Side-chain edits in a nanobody designed against UPF0250 protein H0V34_15105

The nanobody covered a patch of β-strands and an adjoining loop on UPF0250 protein H0V34_15105, from a Gammaproteobacteria bacterium. This surface mixed hydrophobic side chains with basic ones. All structures and effects on binding came from computation, not measurement.

Target sequence: MTDDVQTESALKFPCDFPIKIVGHAKGHLREKVVEIIGHHVEELPDTAVTSRFSRHGKYESITAVVPASSRRQLDDIYREISACQSVIMAI

Starting nanobody: QVQLQESGGGLVQPGGSLRLSCAASGTSFDGYVMGWYRQAPGKERELVASILGDGDTFYAESVEGRFTISRDNVKNTLYLQMNSLKPEDTAMYYCRDFETGSWGQGTQVTVSS

A model of the two together, with the target as the first chain:
Amino acid sequence: MTDDVQTESALKFPCDFPIKIVGHAKGHLREKVVEIIGHHVEELPDTAVTSRFSRHGKYESITAVVPASSRRQLDDIYREISACQSVIMAI
Amino acid sequence: QVQLQESGGGLVQPGGSLRLSCAASGTSFDGYVMGWYRQAPGKERELVASILGDGDTFYAESVEGRFTISRDNVKNTLYLQMNSLKPEDTAMYYCRDFETGSWGQGTQVTVSS
């Protein structure tokens, strides 16, 4: 079932969880995000990852819809993404 | 060095609204990336809303459509408007300046019938 889950404490696994990542526009953010998620997830289709630039082009935001199996897997993904120098935040 | 002070928390019934404020002092946060985090008892802090230097906003899925982040660069103040509050929103709320990594002291929001 692919219903949206309201909070991390209410998450039901497995689920498709949207992670939003923001970085500077020229930081090759999409490639880095796909690589990092690939460390934790076997299959992430290209259609699961969308990118846009902020209104003034200074930032890039990525939405990655991750097929998550557990809370620990999500936490590990967030931790690795947040450690990336090109990433300002993951939400 | 920026100093951050949150206010506006309190006790509210489910479905109610609150507006949190984060007053920044020491320097202007104009153009800064700012955010609101929350931490429920026994849980880690989670980012719930952010605003970029150019004004774009992002929200955690659990609060999207209910919370609105905004800022007033003249007053050097960040806001979080929280509508349609749920018991699950009960937490200590903190603002953060991503440019320096500074945190405020927090303001408690309790949603209970």

Residues were numbered sequentially along each chain, not by an antibody scheme. Each design was made by editing the running best, initially the starting nanobody, and was compared with it.

(1) D54N/Y59S edited CDR2, where binder D54 had hydrogen-bonded to target S54 and lain against target H56 and Y59. The binder's own Y59 had made a backbone hydrogen bond to target K20. The design was predicted to bind much more weakly and could not be placed reliably on the target. Removing a negative charge beside a basic loop was a plausible cause, although the serine could also have contributed.

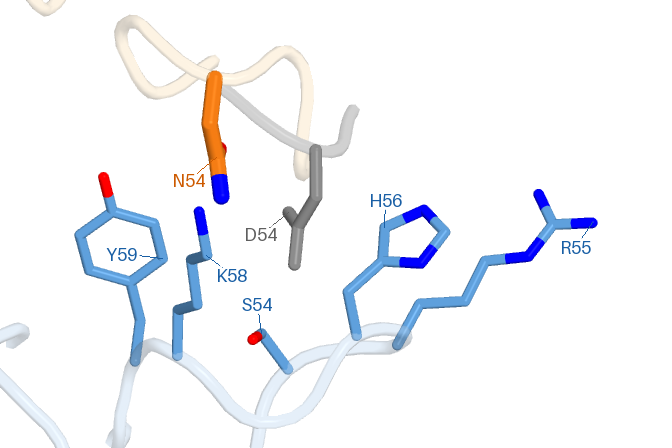
D54N beside target S54, R55, H56 and Y59, with the old side chain in gray, the new one in orange and target residues in blue. In every panel, a dashed line is a polar contact in that particular model; the text follows the consensus of the predictions, so the two can differ.

(2) V33W/D56E enlarged binder V33, a CDR1 residue resting on target Y59, and lengthened binder D56 in CDR2, which had formed salt bridges with target R52 and R55. The pair was expected to hurt badly, and no dependable complex emerged. Glutamate preserved the charge, so the likelier problem was an indole too bulky for the valine's space.

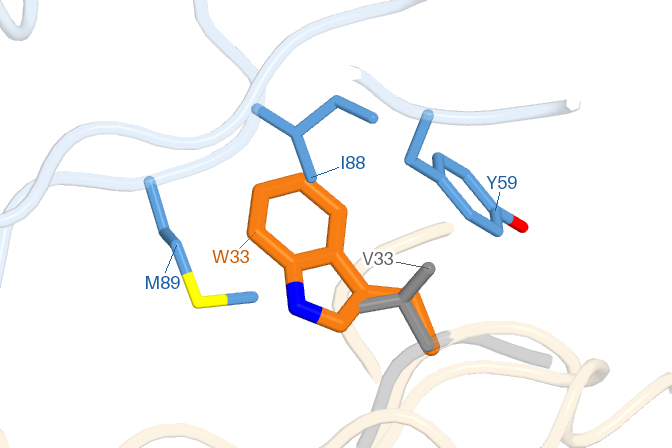
V33W, laid onto the earlier design's pose, with target Y59, I88 and M89.

(3) D54V/D56R replaced both binder aspartates facing the target loop, one bonded to target S54 and the other paired with target R52 and R55. Much weaker binding was predicted, with an uncertain binding mode. Valine could not have kept the side-chain hydrogen bond, and the new arginine would probably have been repelled by those of the target.

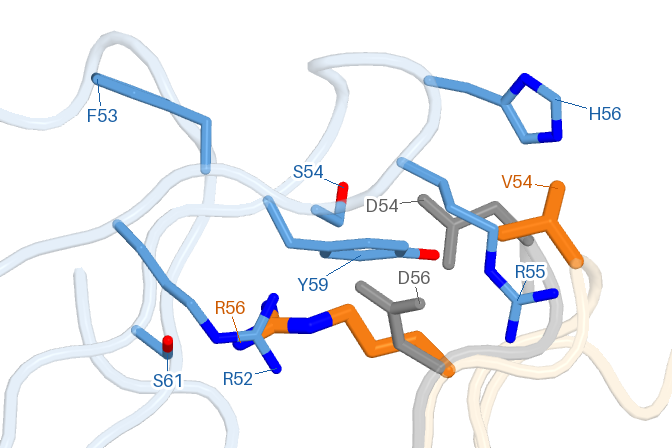
D54V/D56R, superimposed on the earlier design's pose, near target R52, S54, R55 and H56.

(4) D56S/F58H altered the salt-bridging binder D56 and the nearby F58 of CDR2, whose ring had packed against target V22 and S61. The design was predicted to bind more weakly, and its position was unresolved. Serine may have been too short to engage the target arginines, and histidine too polar to cover a valine well.

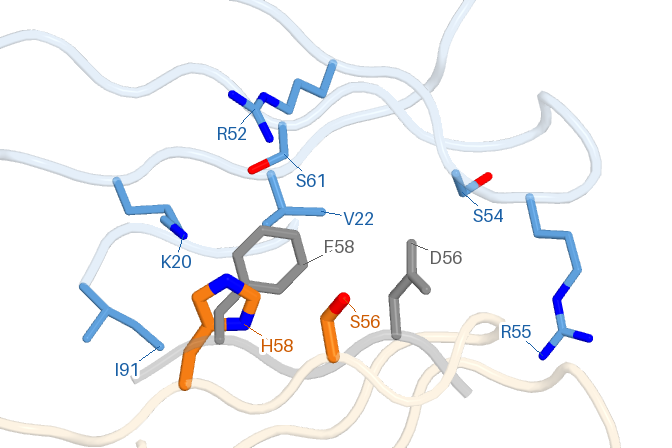
D56S/F58H with target V22, R52, R55 and S61.

(5) F58I/F98E exchanged binder F58, on target V22 and S61, and binder F98, a CDR3 residue on target M89. These edits were expected to hurt, and the modelled arrangement was unreliable. Isoleucine lacked the broad face of the ring, and a carboxylate was presumably a poor partner for methionine.

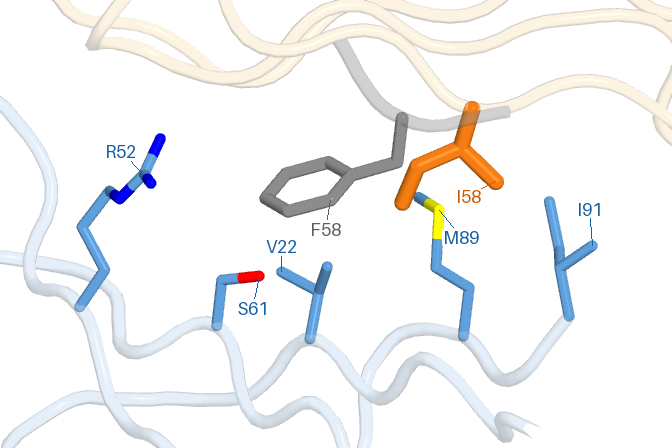
F58I among target V22, S61, M89 and I91.

(6) G53P/D56E changed a CDR2 glycine that had only grazed target Y59 and again extended binder D56, the partner of target R52 and R55. The design was predicted to bind more tightly and became the running best. Binder P53 packed on target Y59, E56 kept only the bridge to target R52, and F58 additionally reached target K20 and M89. Binder S50, L52 and D54 lost interactions with target M89, Y59 and S54, respectively. Proline may have stiffened the loop while supplying a nonpolar surface for the tyrosine, but its share of the gain was not isolated.

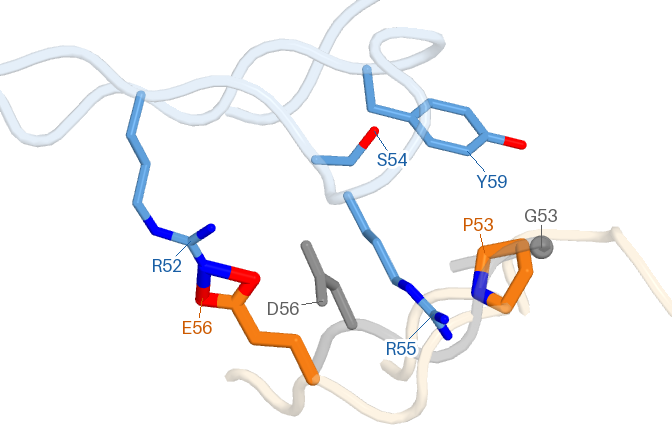
G53P/D56E with target R52, S54, R55 and Y59.

(7) V33K/F58L replaced binder V33, by then against target Y59 and I88, and binder F58, which spanned target K20, V22, S61 and M89. Predicted binding was far weaker, with no trustworthy placement. Lysine would have brought a charge into a hydrophobic contact, and leucine probably covered less of the strands than phenylalanine had.

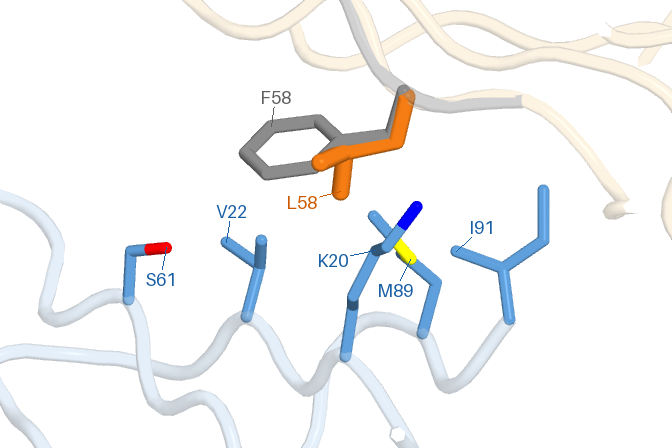
F58L, overlaid on the earlier design's pose, with target K20, V22, S61 and M89.

(8) V33W/F98I put a larger residue at binder position 33, beside target Y59 and I88, and a smaller one at position 98, beside target I88 and M89. The combination was expected to hurt severely and gave no convincing complex. The resemblance to design 2 suggested crowding by tryptophan, although an effect of the isoleucine could not be excluded.

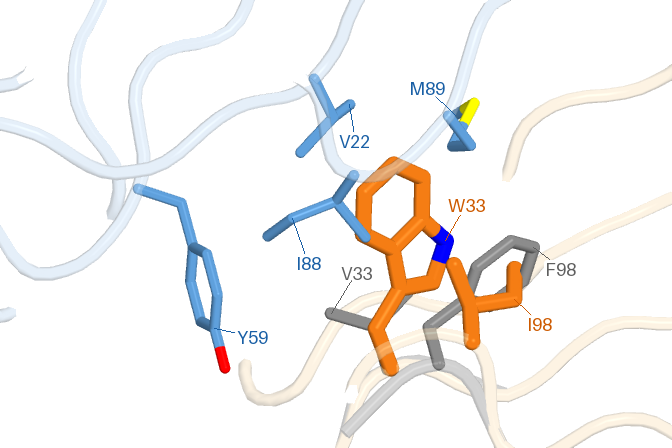
V33W/F98I, laid onto the earlier design's pose, near target Y59, I88 and M89.

(9) L52I/F58Y rearranged the branching of binder L52, a CDR2 residue on target V22, and added a hydroxyl to binder F58, over target K20, V22, S61 and M89. Predicted binding was essentially unchanged, and the running best was retained. The nanobody shifted, with its I52 meeting target Y59 instead of V22 and its Y58 keeping the ring's partners except target K20. Binder D54 gained hydrogen bonds to target S54 and R55. Preserving the benzene ring and the aliphatic bulk probably let gains balance losses.

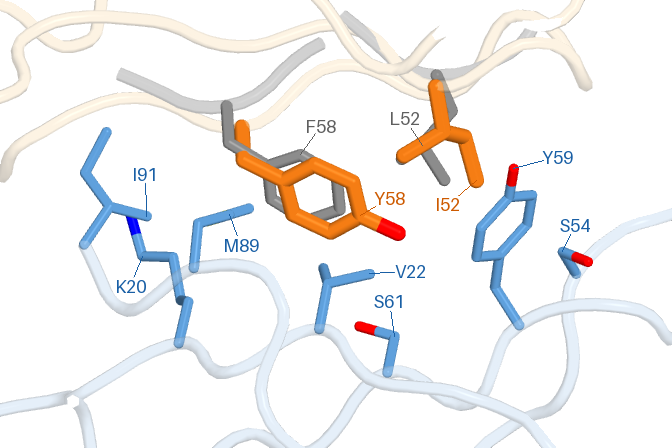
L52I/F58Y with target K20, V22, Y59, S61 and M89.

(10) P53R/F58I removed the binder proline from target Y59 and the binder phenyl ring from target V22 and its neighbours. The design was predicted to bind far more weakly, and its orientation was uncertain. Arginine would have loosened the loop and added positive charge near a basic surface, while isoleucine presumably left a gap over the strands.

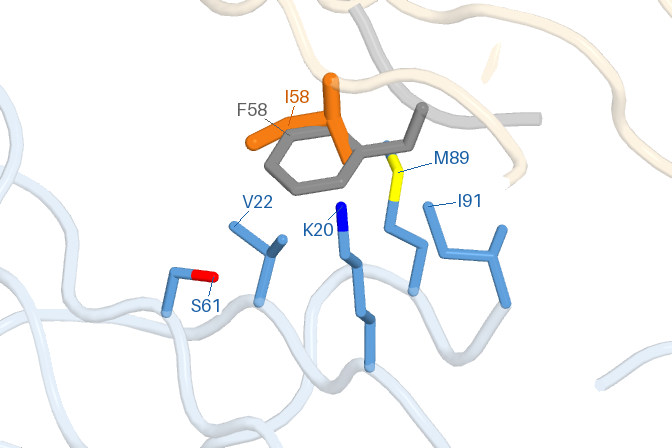
F58I with target K20, V22, S61 and M89.

(11) S50V/P53F added hydrophobic bulk to CDR2, where binder S50 had lightly brushed target M89 and binder P53 had rested on target Y59. A large loss of affinity was predicted, without a credible complex to explain it. Phenylalanine may have been too large for a turn that had accommodated glycine and proline, though the valine remained a possible cause.

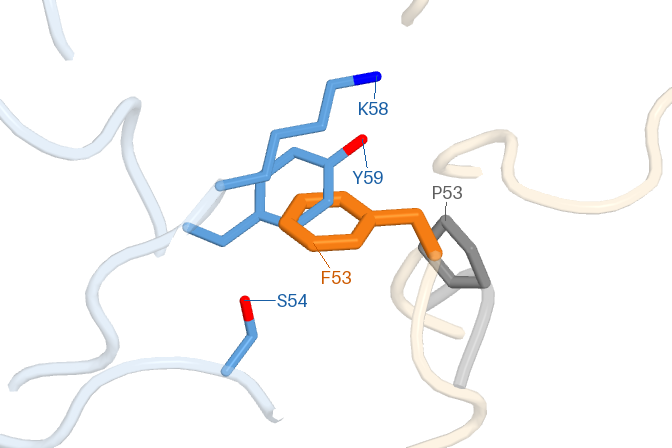
P53F, superimposed on the earlier design's pose, beside target S54, K58 and Y59.

(12) Y59H/T100R changed binder Y59, then only marginally in touch with target K20 and I91, and binder T100, a CDR3 residue without a persistent target contact. The edits were expected to help, and both were carried forward. Histidine remained equally peripheral, and arginine found no stable partner. Elsewhere, the backbone of binder G31 hydrogen-bonded to target K58, binder S50 returned to target M89, and binder E99 hydrogen-bonded to target Y59. The edited residues' own contacts did not explain the gain, which may have been indirect.

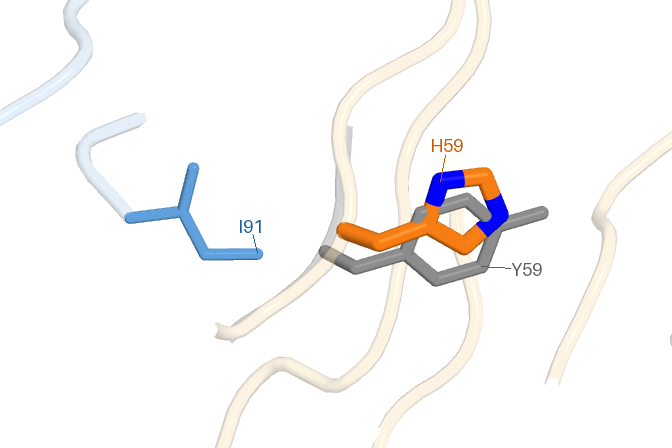
Y59H near target I91.

(13) L52K/F58I replaced binder L52 and F58, which had both covered target V22, the latter also touching target K20, S61 and M89. Much weaker binding was predicted, and the nanobody had no well-defined position. Burying a lysine while removing the adjacent ring probably disrupted the hydrophobic centre of the interface.

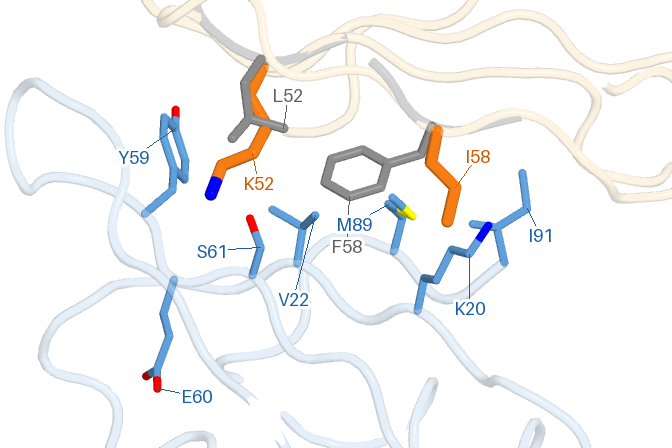
L52K/F58I, overlaid on the earlier design's pose, with target K20, V22, Y59 and M89.

(14) E56Q/F98I neutralized binder E56, salt-bridged to target R52, and reduced binder F98, which lay on target I88 and M89. This design was predicted to bind more tightly and took over as the running best. Binder Q56 still packed against target R52 and now hydrogen-bonded to target S61, while binder I98 retained both hydrophobic partners. Framework residue E61 of the binder gained a salt bridge with target K20. The new polar contacts may have outweighed the lost ion pair. The result also strengthened the case against tryptophan in design 8.

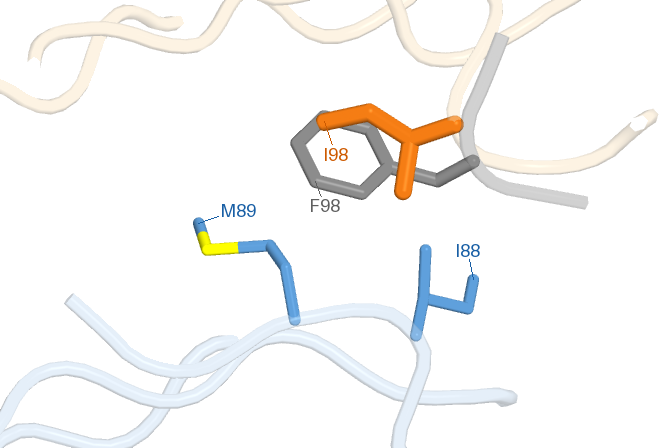
F98I against target I88 and M89.

(15) V33I/I98L made small aliphatic changes at binder V33, on target Y59 and I88, and binder I98, on target I88 and M89. The pair was expected neither to help nor to hurt appreciably and was not kept. Binder I33 held the valine's contacts, L98 retained only target M89, and L52 gained target Y59. Binder G31 and Q56 lost hydrogen bonds to target Y59 and S61, respectively, and binder E99 left target I88. Both sites apparently tolerated modest reshaping.

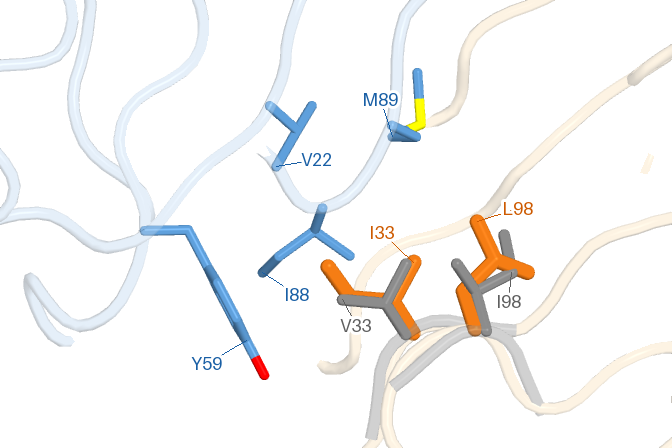
V33I/I98L with target V22, Y59, I88 and M89.

(16) L52V/D54N shortened binder L52, on target V22, and neutralized binder D54, which had lain against target S54 and R55 and hydrogen-bonded to the R55 backbone. The design was predicted to bind much more weakly. Binder V52 still reached target V22 and also met target Y59, but binder N54 had almost lost touch with the loop. Together with designs 1 and 3, this suggested that the carboxylate anchored that edge of the interface, although it was never edited alone.

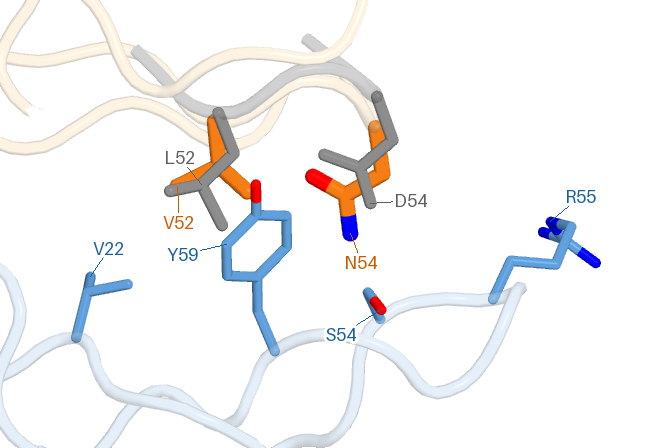
L52V/D54N with target V22, S54, R55 and Y59.

(17) Q56L/F58S replaced binder Q56, which had engaged target R52 and S61, and binder F58, over target K20, V22, S61 and M89. The edits were expected to hurt. Binder L56 scarcely reached the glutamine's partners, and S58 only skimmed target M89 and I91. Binder L52 gained target Y59, and the salt bridge to target K20 passed from binder E61 to E64. These adjustments probably could not make up for the missing hydrogen bond and ring packing.

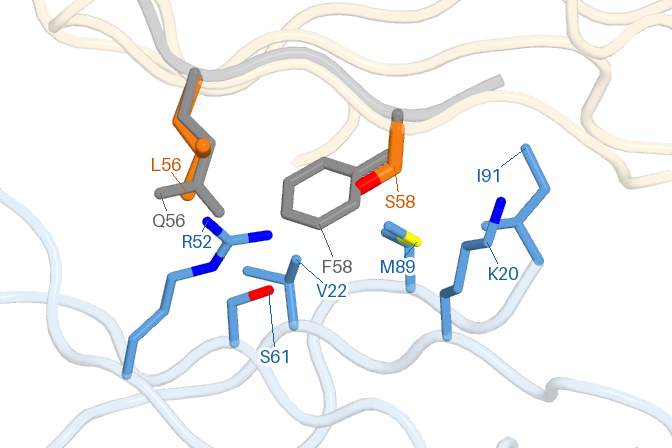
Q56L/F58S with target K20, V22, R52, S61 and M89.

(18) V33W/H59Y enlarged binder V33, against target Y59 and I88, and restored tyrosine at binder position 59, whose backbone had been hydrogen-bonding to target K20. Far weaker binding was predicted, with no reliable placement. Because that tyrosine had been accommodated in earlier designs, crowding by tryptophan was again the likelier explanation.

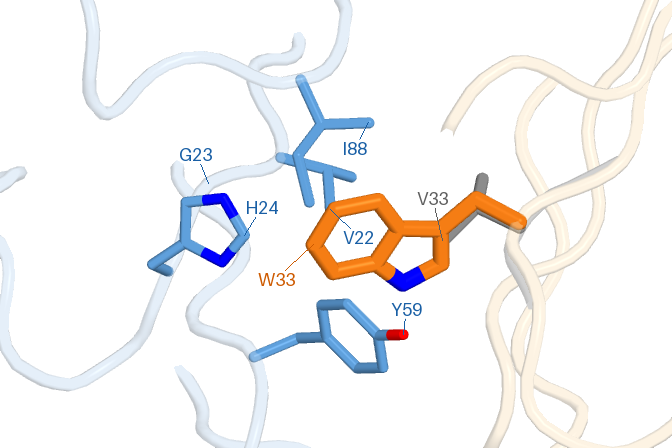
V33W, laid onto the earlier design's pose, near target V22, H24, Y59 and I88.

Design 14 was the best overall, carrying G53P/D56Q/Y59H/F98I/T100R relative to the starting nanobody. It was predicted to bind much more tightly than the start, and its interface was modelled with confidence.

Final nanobody: QVQLQESGGGLVQPGGSLRLSCAASGTSFDGYVMGWYRQAPGKERELVASILPDGQTFHAESVEGRFTISRDNVKNTLYLQMNSLKPEDTAMYYCRDIERGSWGQGTQVTVSS

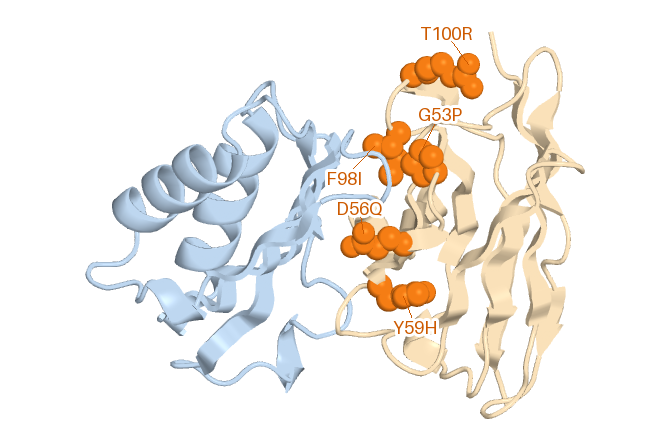
The final complex, with the target in pale blue, the binder in pale orange and side chains that differ from the start as orange spheres.

Because edits came in pairs, preferences at single positions remained inferences. The predictions favored hydrophobic cover for target V22, Y59, I88, M89 and I91. This came from phenylalanine at binder position 58, where tyrosine was also tolerated, from small or medium aliphatic residues at 33, 52 and 98, and from proline at 53. Binder framework residues L47 and A60 covered target I91.

Around that core, the predictions favored aspartate at binder position 54 for the target S54–R55 loop and a long polar residue at 56, such as glutamine, to reach target R52 and S61. Target K20 was met by binder E61 and the backbone of H59, and target Y59 by hydrogen bonds from binder E99 and the backbone of G31. The predictions argued against tryptophan at binder position 33, large side chains at 53, loss of the aspartate at 54 or the benzene ring at 58, charges within the hydrophobic core, and arginine facing the target's basic loop.